A tryptophan on a loop of Enterovibrio acetolactate synthase sits at the heart of this site, with aspartates nearby. The binder is an antibody Fv, and its residues always carry the label heavy or light; unlabelled residues are the target's. Numbering runs sequentially along each chain, not by an antibody scheme. All structures and outcomes here are computed, not measured.

Target: MSQSHTLLINADDKPELLERLLRIVRHRGFRLTSLDMHHSDNGNAVEITLAVQSDRPVSNLQTQLDKLWDVSRVRLLPQEQQ

Starting design: VH: EVQLQESGPSLVKPSQTLSLTCSVTGDSVSSQKWSWIRKFPGNKLEYMGYISTLGKTHYHPSLKSRISITRDTSKNQYYLQLNSVTTEDTATYYCASWSLDVWGAGTTVTVSS VL: DIVLTQSPATLSVTPGDSVSLSCRASQSVSSGFHWYQQKSHESPRLLIKYVSRSASGIPSRFSGSGSGTDFTLSINSVETEDFGMYFCQQRESSTPTFGGGTKLEIK

Folding the sequences together gives this model.
Amino acid sequence: MSQSHTLLINADDKPELLERLLRIVRHRGFRLTSLDMHHSDNGNAVEITLAVQSDRPVSNLQTQLDKLWDVSRVRLLPQEQQ
Amino acid sequence: EVQLQESGPSLVKPSQTLSLTCSVTGDSVSSQKWSWIRKFPGNKLEYMGYISTLGKTHYHPSLKSRISITRDTSKNQYYLQLNSVTTEDTATYYCASWSLDVWGAGTTVTVSS
Amino acid sequence: DIVLTQSPATLSVTPGDSVSLSCRASQSVSSGFHWYQQKSHESPRLLIKYVSRSASGIPSRFSGSGSGTDFTLSINSVETEDFGMYFCQQRESSTPTFGGGTKLEIK
């Protein structure tokens, strides 16, 4: 039962942030399906939209991303209904 | 914009529990990580700990046996409890955002008989 | 814990002088290094983040540099509103630590 999830992540604009984030995604068994990153707050912060698929609960990923020092928020976006 | 304000007693007796409140406006208390920091007489700053967006906590190792950080999403507040205080806990206590770019005004707590 | 040692403890200057404040770490710090200003009766204010990046609204006369264990905050042409305490901070690990501070005072 693989399911798709979309996470919105707010963090400090730090060069190694994205590499560390993606390493956690793969280590926790989530397949990345899309990634979008934009600067915010006058370029001092980033907002990352992360789409992933896995058989594992998304809460495992949320918890691990929430532990990162550079990350201020991790939100699970509502799934689109159709 | 985010604003933070500490409140609580200014005097606490030794061996009692210090309890402080941080009121958050301009953001939800559950939408990011929030910190407690204190400044001792003599200008030494100590990072005490944080509460995460998921309600998980991380504490300075020296305080782990005595500290508790909690939150109340309905009041949009988060809290510090420090048990078994001594005069060495006399400090100005600050709440702050995770990135430490937004700080409360601070509240001075004296621990004295 | 990473110990941060700031020097000098006090720096007396005349407005218009350019100064440098030093912070030395007990072990190497890559990018999680920050500077704060605290004036009398105010809360700390973030000046420089990630070694050299200015925080929002910080005047250009403030700049940061350094690597490894040695970090510097520079103030070009000190203004009267700059007097106060300056703290370095690392948050490379899960336990952030601060330096002991440098007091910038009028000569």
């Amino acid at each position: 039962m693989s399911q798709s999830h979309t996470l919105l992540i707010n963090a400090d604009d730090k060069p190694e942030l994205l590499e560390r984030l993606l390493r956690i995604v793969r280590h926790r068994g989530f397949r990345l399906t899309s990634l979008d990153m934009h600067h915010s707050d006058n370029g001092n912060a980033v907002e990352i939209t992360l789409a992933v698929q896995s058989d594992r609960p998304v809460s495992n990923l949320q918890t691990q991303l929430d532990k990162l020092w550079d990350v201020s928020r991790v939100r699970l976006l509502p799934q689109e209904q159709q | 914009e985010v604003q933070l304000q500490e409140s609580g007693p200014s005097l606490v007796k030794p061996s009692q529990t210090l309890s402080l409140t941080c009121s958050v406006t301009g953001d939800s208390v559950s939408s990011q990580k929030w910190s407690w920091i204190r400044k001792f007489p003599g200008n030494k700053l100590e990072y005490m700990g944080y509460i995460s967006t998921l309600g998980k906590t991380h504490y300075h190792p020296s305080l782990k046996s005595r500290i508790s950080i909690t939150r109340d999403t309905s009041k949009n507040q988060y809290y510090l409890q420090l048990n078994s205080v001594t005069t060495e806990d006399t400090a100005t206590y600050y709440c702050a955002s995770w990135s430490l770019d937004v700080w409360g005004a601070g509240t001075t707590v004296t621990v004295s008989s | 814990d990473i110990v941060l040692t700031q020097s000098p403890a006090t720096l007396s200057v005349t407005p218009g002088d350019s100064v440098s404040l030093s912070c030395r770490a007990s072990q190497s710090v890559s990018s999680g290094f920050h500077w704060y200003q605290q004036k009398s009766h105010e809360s700390p204010r973030l000046l420089i983040k990630y070694v050299s990046r200015s925080a929002s609204g910080i005047p250009s006369r403030f700049s940061g540099s350094g690597s490894g264990t040695d970090f510097t905050l520079s103030i070009n042409s000190v203004e009267t509103e700059d007097f106060g305490m300056y703290f370095c901070q690392q948050r490379e690990s899960s336990t952030p630590t601060f330096g002991g501070g440098t007091k910038l005072e009028i000569k």

The starting design is our first incumbent, the best design so far, on which each variant is built.

## Heavy 31 and light 96

We mutate heavy Ser31, whose backbone hydrogen-bonds to Arg73, to Arg, and light Pro96, which rests against that tryptophan, Trp69, to Asn. If we introduce both, what we see is looser predicted binding. No reliable pose emerges, though losing a nonpolar ring beside the indole may contribute.

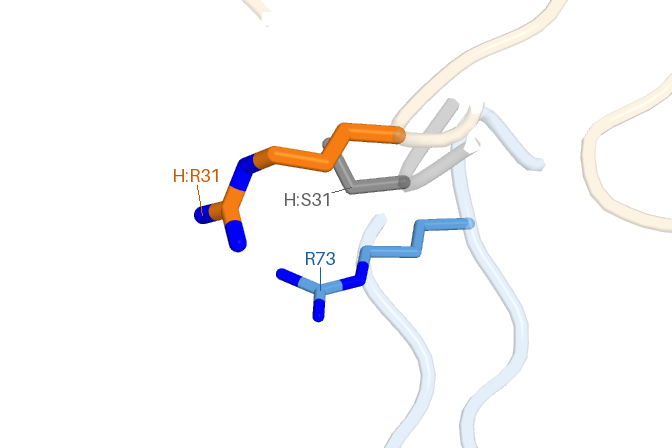
Heavy Ser31 to Arg beside Arg73, with the old side chain gray, the new one orange and target residues blue. Throughout, dashed lines are the polar contacts of just the one model drawn; the discussion ignores those that don't recur across predictions.

## Heavy 54 and light 31

Heavy Leu54, lying against helical Gln62, Thr63 and Asp66, goes to Tyr, and light Ser31, hydrogen-bonded to Lys14, to Ala. The binder bearing these is predicted to engage less tightly than the incumbent. Its placement is uncertain, so crowding at the helix and the missing serine hydroxyl are only suspects.

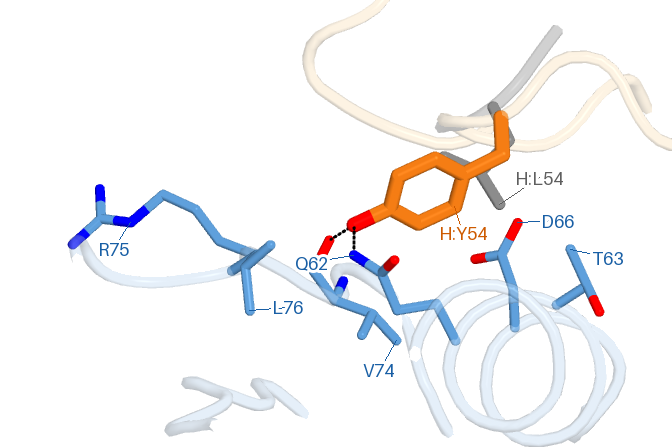
Heavy Leu54 to Tyr near Gln62, Thr63 and Asp66.

## Heavy 52 and 98, light 53

Heavy Ser52, hydrogen-bonded to Asp66, goes to Arg; heavy Trp98, packed against Trp69 and bonded to its backbone, to Asp; and light Arg53, salt-bridged to Asp13, to Phe. This variant loses a great deal of predicted affinity. Without a dependable pose I cannot apportion blame, but arginine may be too bulky for the serine's place.

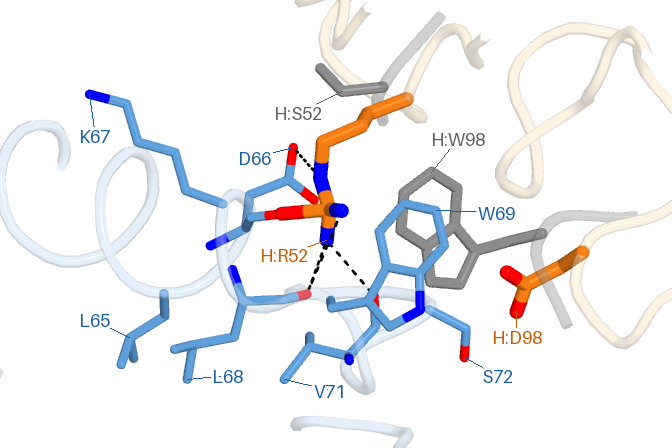
Heavy Ser52 to Arg and heavy Trp98 to Asp around Asp66 and Trp69.

## Heavy 54, light 50 and 94

Heavy Leu54, on the target helix, goes to Phe; light Tyr50, hydrogen-bonded to Asp12 and Asp70, to Leu; and light Ser94, touching Trp69, to Asn. The combination is expected to weaken binding. The geometry is unresolved, but leucine cannot bridge the aspartates as a tyrosine hydroxyl does.

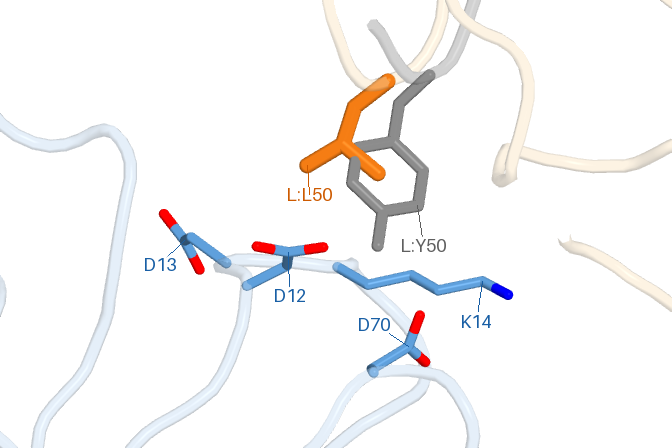
Light Tyr50 to Leu among Asp12, Asp13, Lys14 and Asp70.

## Light 49

Light Lys49, a framework residue leaning on Asn44, goes to Gln. The computed verdict is steady binding, so the incumbent stays. Glutamine keeps the packing and hydrogen-bonds to the Asn44 backbone, a gain perhaps offset by heavy Asp27 losing its salt bridge to Arg73.

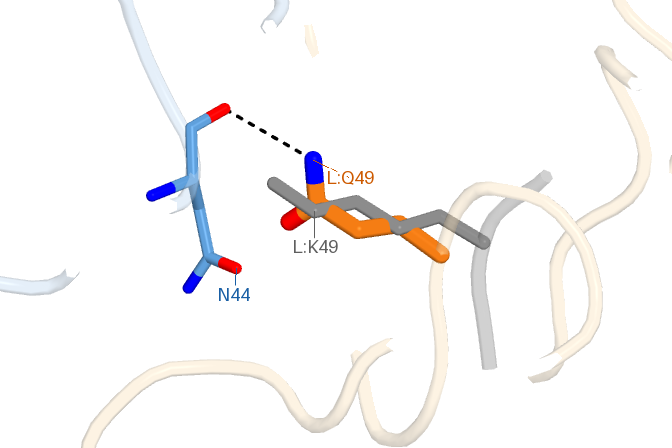
Light Lys49 to Gln beside Asn44.

## Light 53

Light Arg53, which pairs with Asp13 and bonds to the Asp13 and Gly43 backbones, goes to Gly. If we introduce this, predicted binding holds about steady, and we keep arginine. Glycine makes no lasting contact, suggesting that those polar interactions barely repay the cost of displacing water.

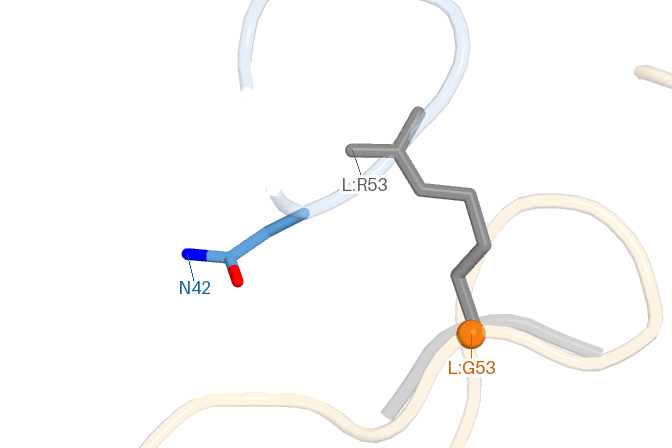
Light Arg53 to Gly near Asn42, with the old binder overlaid on the new pose.

## Heavy 53

Heavy Thr53, hydrogen-bonded to Asp66 and packed against Arg73, goes to Ser. This binder is predicted to engage far more tightly and becomes the incumbent. Serine keeps the Arg73 contact but loses the hydrogen bond, while heavy Tyr50 and heavy His58 settle against Trp69. Removing a methyl may let the loop reseat, though the contacts hardly explain so large a gain.

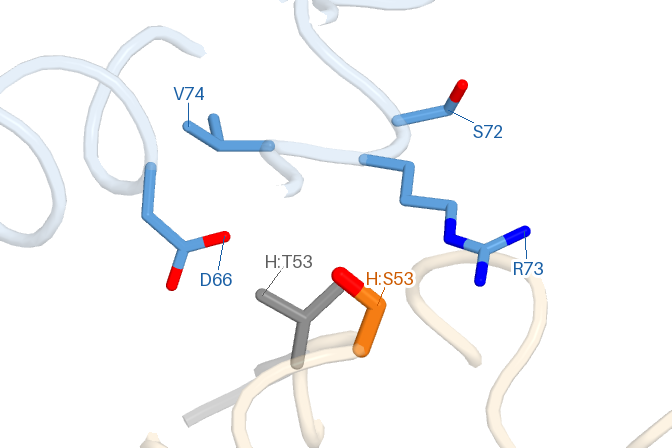
Heavy Thr53 to Ser with Asp66 and Arg73.

## Light 30 and 91

Light Ser30, hydrogen-bonded to Glu16, goes to Glu, and light Arg91, which pairs with Asp12 and touches Trp69, to Ser. The variant gains predicted affinity, and both mutations carry forward. Glutamate forms a salt bridge with Arg20 despite sitting near the like-charged Glu16. Serine still touches Trp69, now joined by heavy Leu100. Either the new ion pair or extra room around the indole could be responsible.

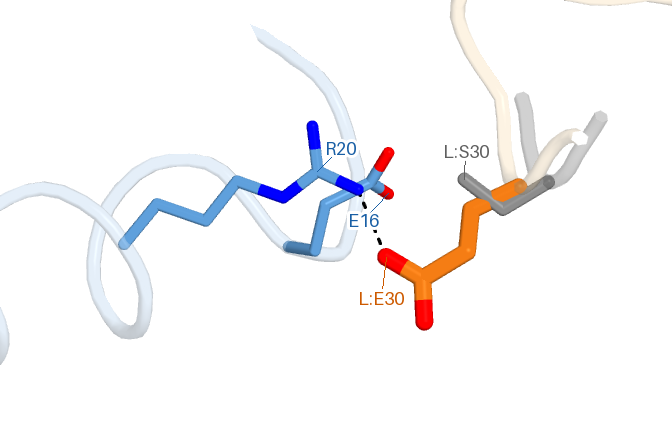
Light Ser30 to Glu with Glu16 and Arg20.

## Heavy 53 and 54, light 50

Heavy Ser53, against Arg73, goes to Asn; heavy Leu54, against Gln62 and Asp66, to Lys; and light Tyr50, bridging Asp12 and Asp70, to Leu. These are expected to weaken binding sharply. No trustworthy pose results. Both variants lacking this tyrosine fare poorly, but both also replace heavy Leu54, so the effects are inseparable.

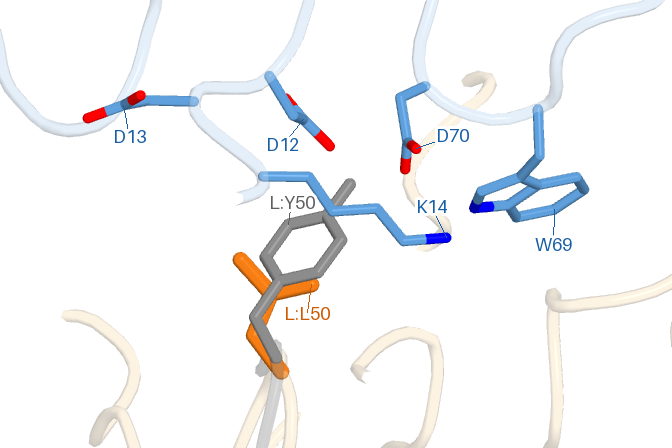
Light Tyr50 to Leu near Asp12, Lys14 and Asp70.

## Heavy 99, light 31 and 96

Heavy Ser99, grazing Asp12 and Trp69, goes to Asp; light Ser31, now bonded to Glu16, to Leu; and light Pro96, against Trp69, to Lys. The computed verdict is much worse binding. The complex is poorly defined, but a carboxylate near Asp12, a lost hydroxyl and lost proline packing are all plausible costs.

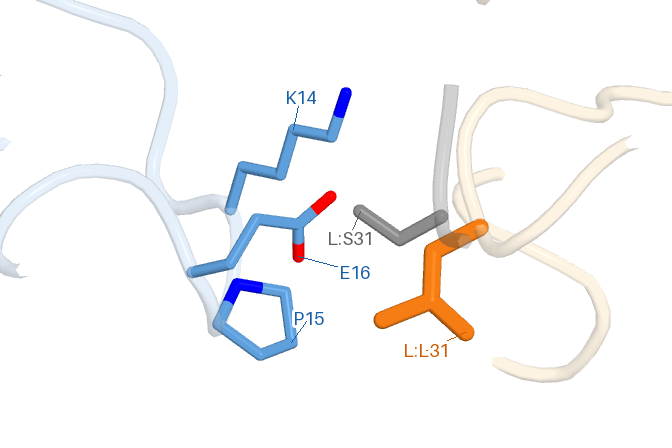
Light Ser31 to Leu beside Lys14, Pro15 and Glu16.

## Heavy 31, 58 and 98

Heavy Ser31, now just brushing Ser72 and Arg73, goes to Asn, as does heavy His58, which has no stable contact. Heavy Trp98, bonded to the Trp69 backbone and packed against Ala11, Asp12 and Asp70 through Ser72, goes to Gly. If we introduce all three, we see tighter predicted binding and a new incumbent.

Heavy Asn31 packs against Arg73 and hydrogen-bonds to it, heavy Asn58 stays clear, and heavy Gly98 only skims Trp69. Heavy Lys33 trades a bond to the Asp66 backbone for one to that of Trp69. The bulky side chain appears dispensable here, and the Arg73 bond may help, but no mutation is isolated.

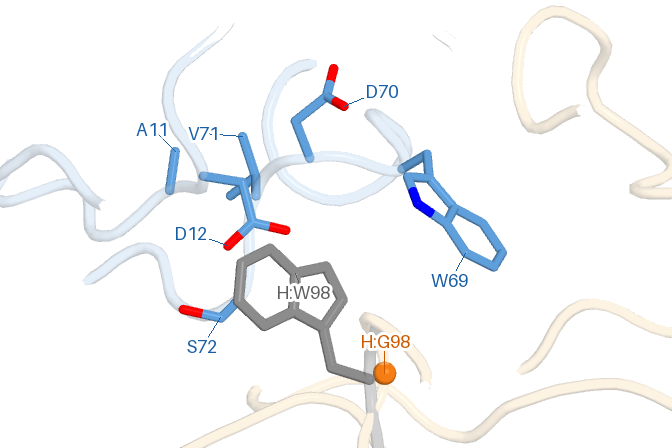
Heavy Trp98 to Gly with Asp12, Trp69 and Asp70.

## Heavy 52

Heavy Ser52, hydrogen-bonded to Asp66, goes to Asn. The variant loses predicted affinity by a wide margin. Asparagine touches Asp66 without bonding, and heavy Leu54 loses its contact with that aspartate. A compact hydroxyl probably fits this carboxylate better than a longer amide.

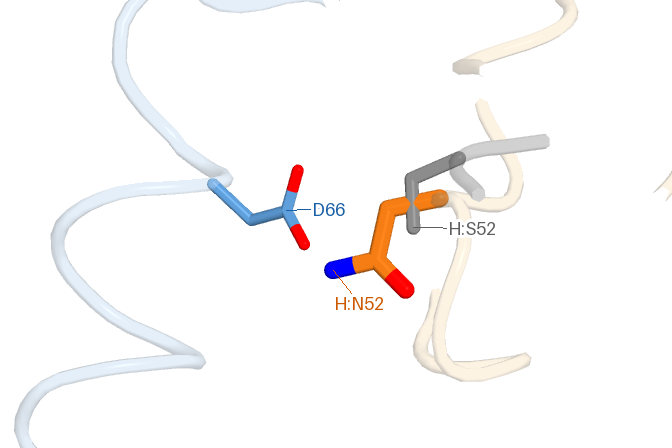
Heavy Ser52 to Asn beside Asp66.

## Light 53 revisited

Light Arg53, engaging the charge and backbone of Asp13, goes to Lys. This is expected to leave binding about as is, and is not adopted. Lysine preserves both interactions, though glycine's similar showing suggests they matter little.

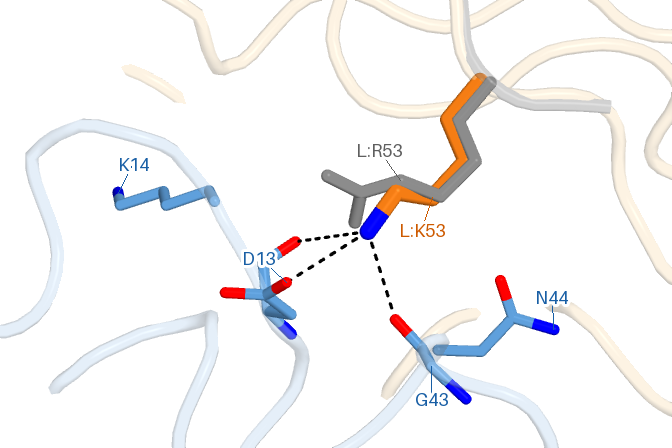
Light Arg53 to Lys with Asp13, Gly43 and Asn44.

## Heavy 30, 52 and 56

Heavy Ser30, grazing Arg73, goes to Thr; heavy Ser52, bonded to Asp66, to Asn; and heavy Lys56, just reaching Thr63 and Asp66, to Gly. The computed verdict is worse binding. Threonine stays peripheral, glycine loses contact, and asparagine merely packs against Asp66. Heavy Ser53 picks up a bond to Asp66, possibly softening the loss.

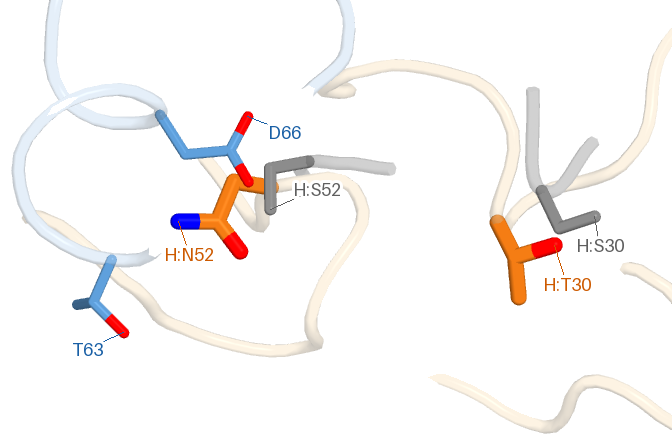
Heavy Ser52 to Asn and heavy Ser30 to Thr, with Thr63 and Asp66.

## Heavy 30 and 52

Heavy Ser30, near Arg73, goes to Thr, and heavy Ser52, the partner of Asp66, to Asn. The binder bearing this pair is predicted to engage less tightly than the incumbent. Here asparagine does hydrogen-bond to Asp66, while heavy Leu54 slips off it, so fit seems to matter beyond the bond itself.

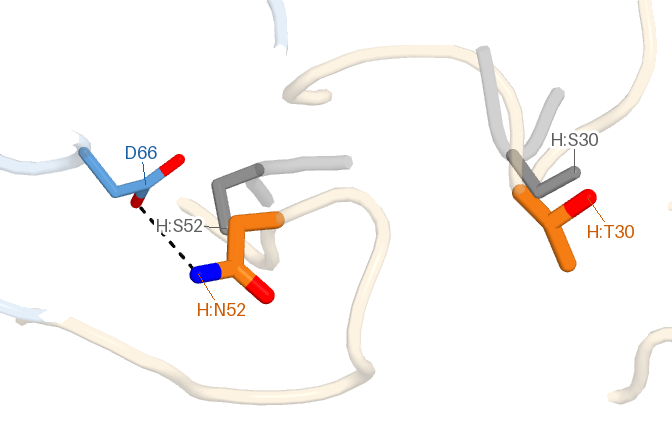
Heavy Ser52 to Asn and heavy Ser30 to Thr, with Asp66.

## Light 32

Light Gly32, in glancing contact with Glu16, goes to Lys. The variant suffers a large loss of predicted affinity. Lysine lands near Lys14 and Arg20, and light Glu30 and light Ser31 lose some of their hold on Glu16. Charge repulsion and crowding probably both contribute.

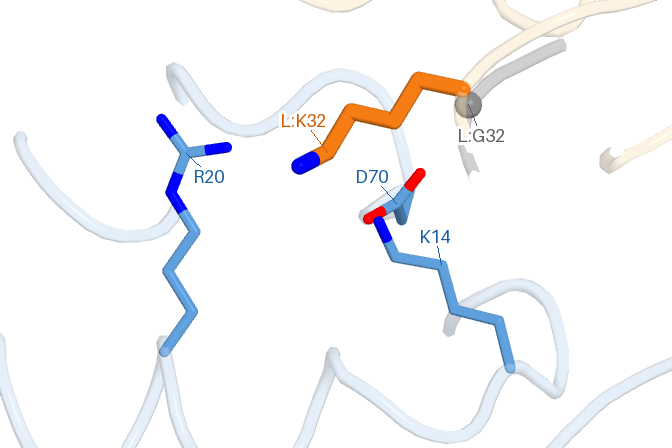
Light Gly32 to Lys among Lys14, Arg20 and Asp70.

## Heavy 31 and 32, light 30

Heavy Asn31, bonded to Arg73, goes to Gly; heavy Gln32, brushing Ser72, to Phe; and light Glu30, paired with Arg20, back to Ser. These are expected to weaken binding greatly. Phenylalanine packs against Ser72 and Arg73, and serine bonds to Glu16, but the Arg73 bond disappears and Arg20 loses its salt bridges to light Glu30 and light Glu92. Releasing the target's arginines likely outweighs the gains.

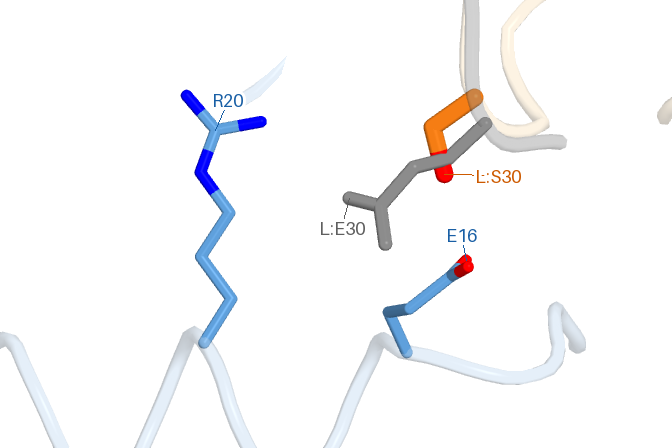
Light Glu30 to Ser with Glu16 and Arg20.

## Heavy 52 and 56

Heavy Ser52, bonded to Asp66, goes to Asn, and heavy Lys56, at the fringe of Thr63 and Asp66, to Gly. If we introduce these, we see looser predicted binding. Asparagine bonds to Asp66 and glycine makes no stable contact, while heavy Lys33 shifts from the Trp69 backbone to that of Asp66. Every variant with this asparagine falls behind, which points to its shape.

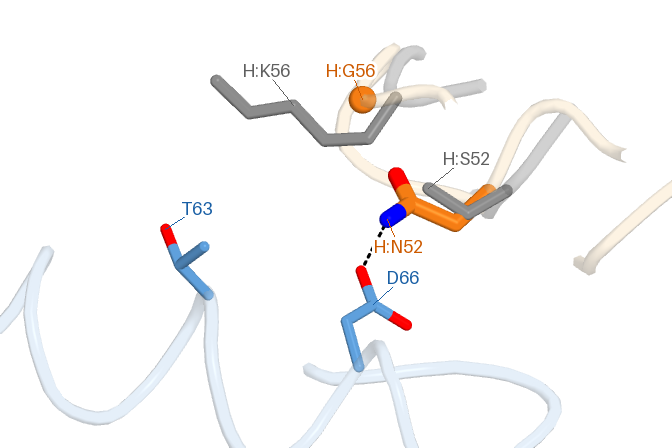
Heavy Ser52 to Asn and heavy Lys56 to Gly, with Thr63 and Asp66.

## What the target wants

The best design carries heavy Ser31 to Asn, heavy Thr53 to Ser, heavy His58 to Asn, heavy Trp98 to Gly, light Ser30 to Glu and light Arg91 to Ser. It is predicted to bind far better than the start, with a confidently modelled interface.

Final design: VH: EVQLQESGPSLVKPSQTLSLTCSVTGDSVSNQKWSWIRKFPGNKLEYMGYISSLGKTNYHPSLKSRISITRDTSKNQYYLQLNSVTTEDTATYYCASGSLDVWGAGTTVTVSS VL: DIVLTQSPATLSVTPGDSVSLSCRASQSVESGFHWYQQKSHESPRLLIKYVSRSASGIPSRFSGSGSGTDFTLSINSVETEDFGMYFCQQSESSTPTFGGGTKLEIK

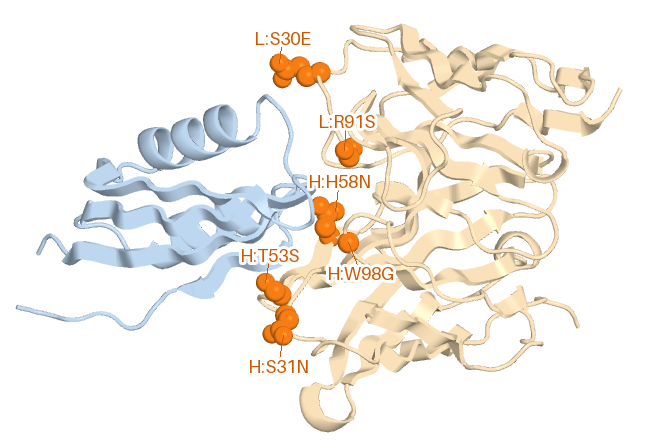
The final complex, target pale blue and binder pale orange, with side chains that differ from the start as orange spheres.

The predictions favor surrounding Trp69 with heavy Tyr47, heavy Leu100, light Pro96 and a small light Ser91, while heavy Lys33, never mutated, bonds to that loop's backbone. The clearest preferences are for small residues: serine at heavy 52 facing Asp66, serine at heavy 53 against Arg73, and glycine over lysine at light 32.

Combined mutations give less direct support to asparagine at heavy 31 for Arg73, leucine at heavy 54 on the helix, glutamate at light 30 for Arg20, serine at light 31 for Glu16, and tyrosine at light 50 between Asp12 and Asp70. Light 49 and light 53 tolerate the changes tried. Above all, the predictions disfavor a larger side chain at heavy 52 and a positive charge pushed toward Lys14 and Arg20.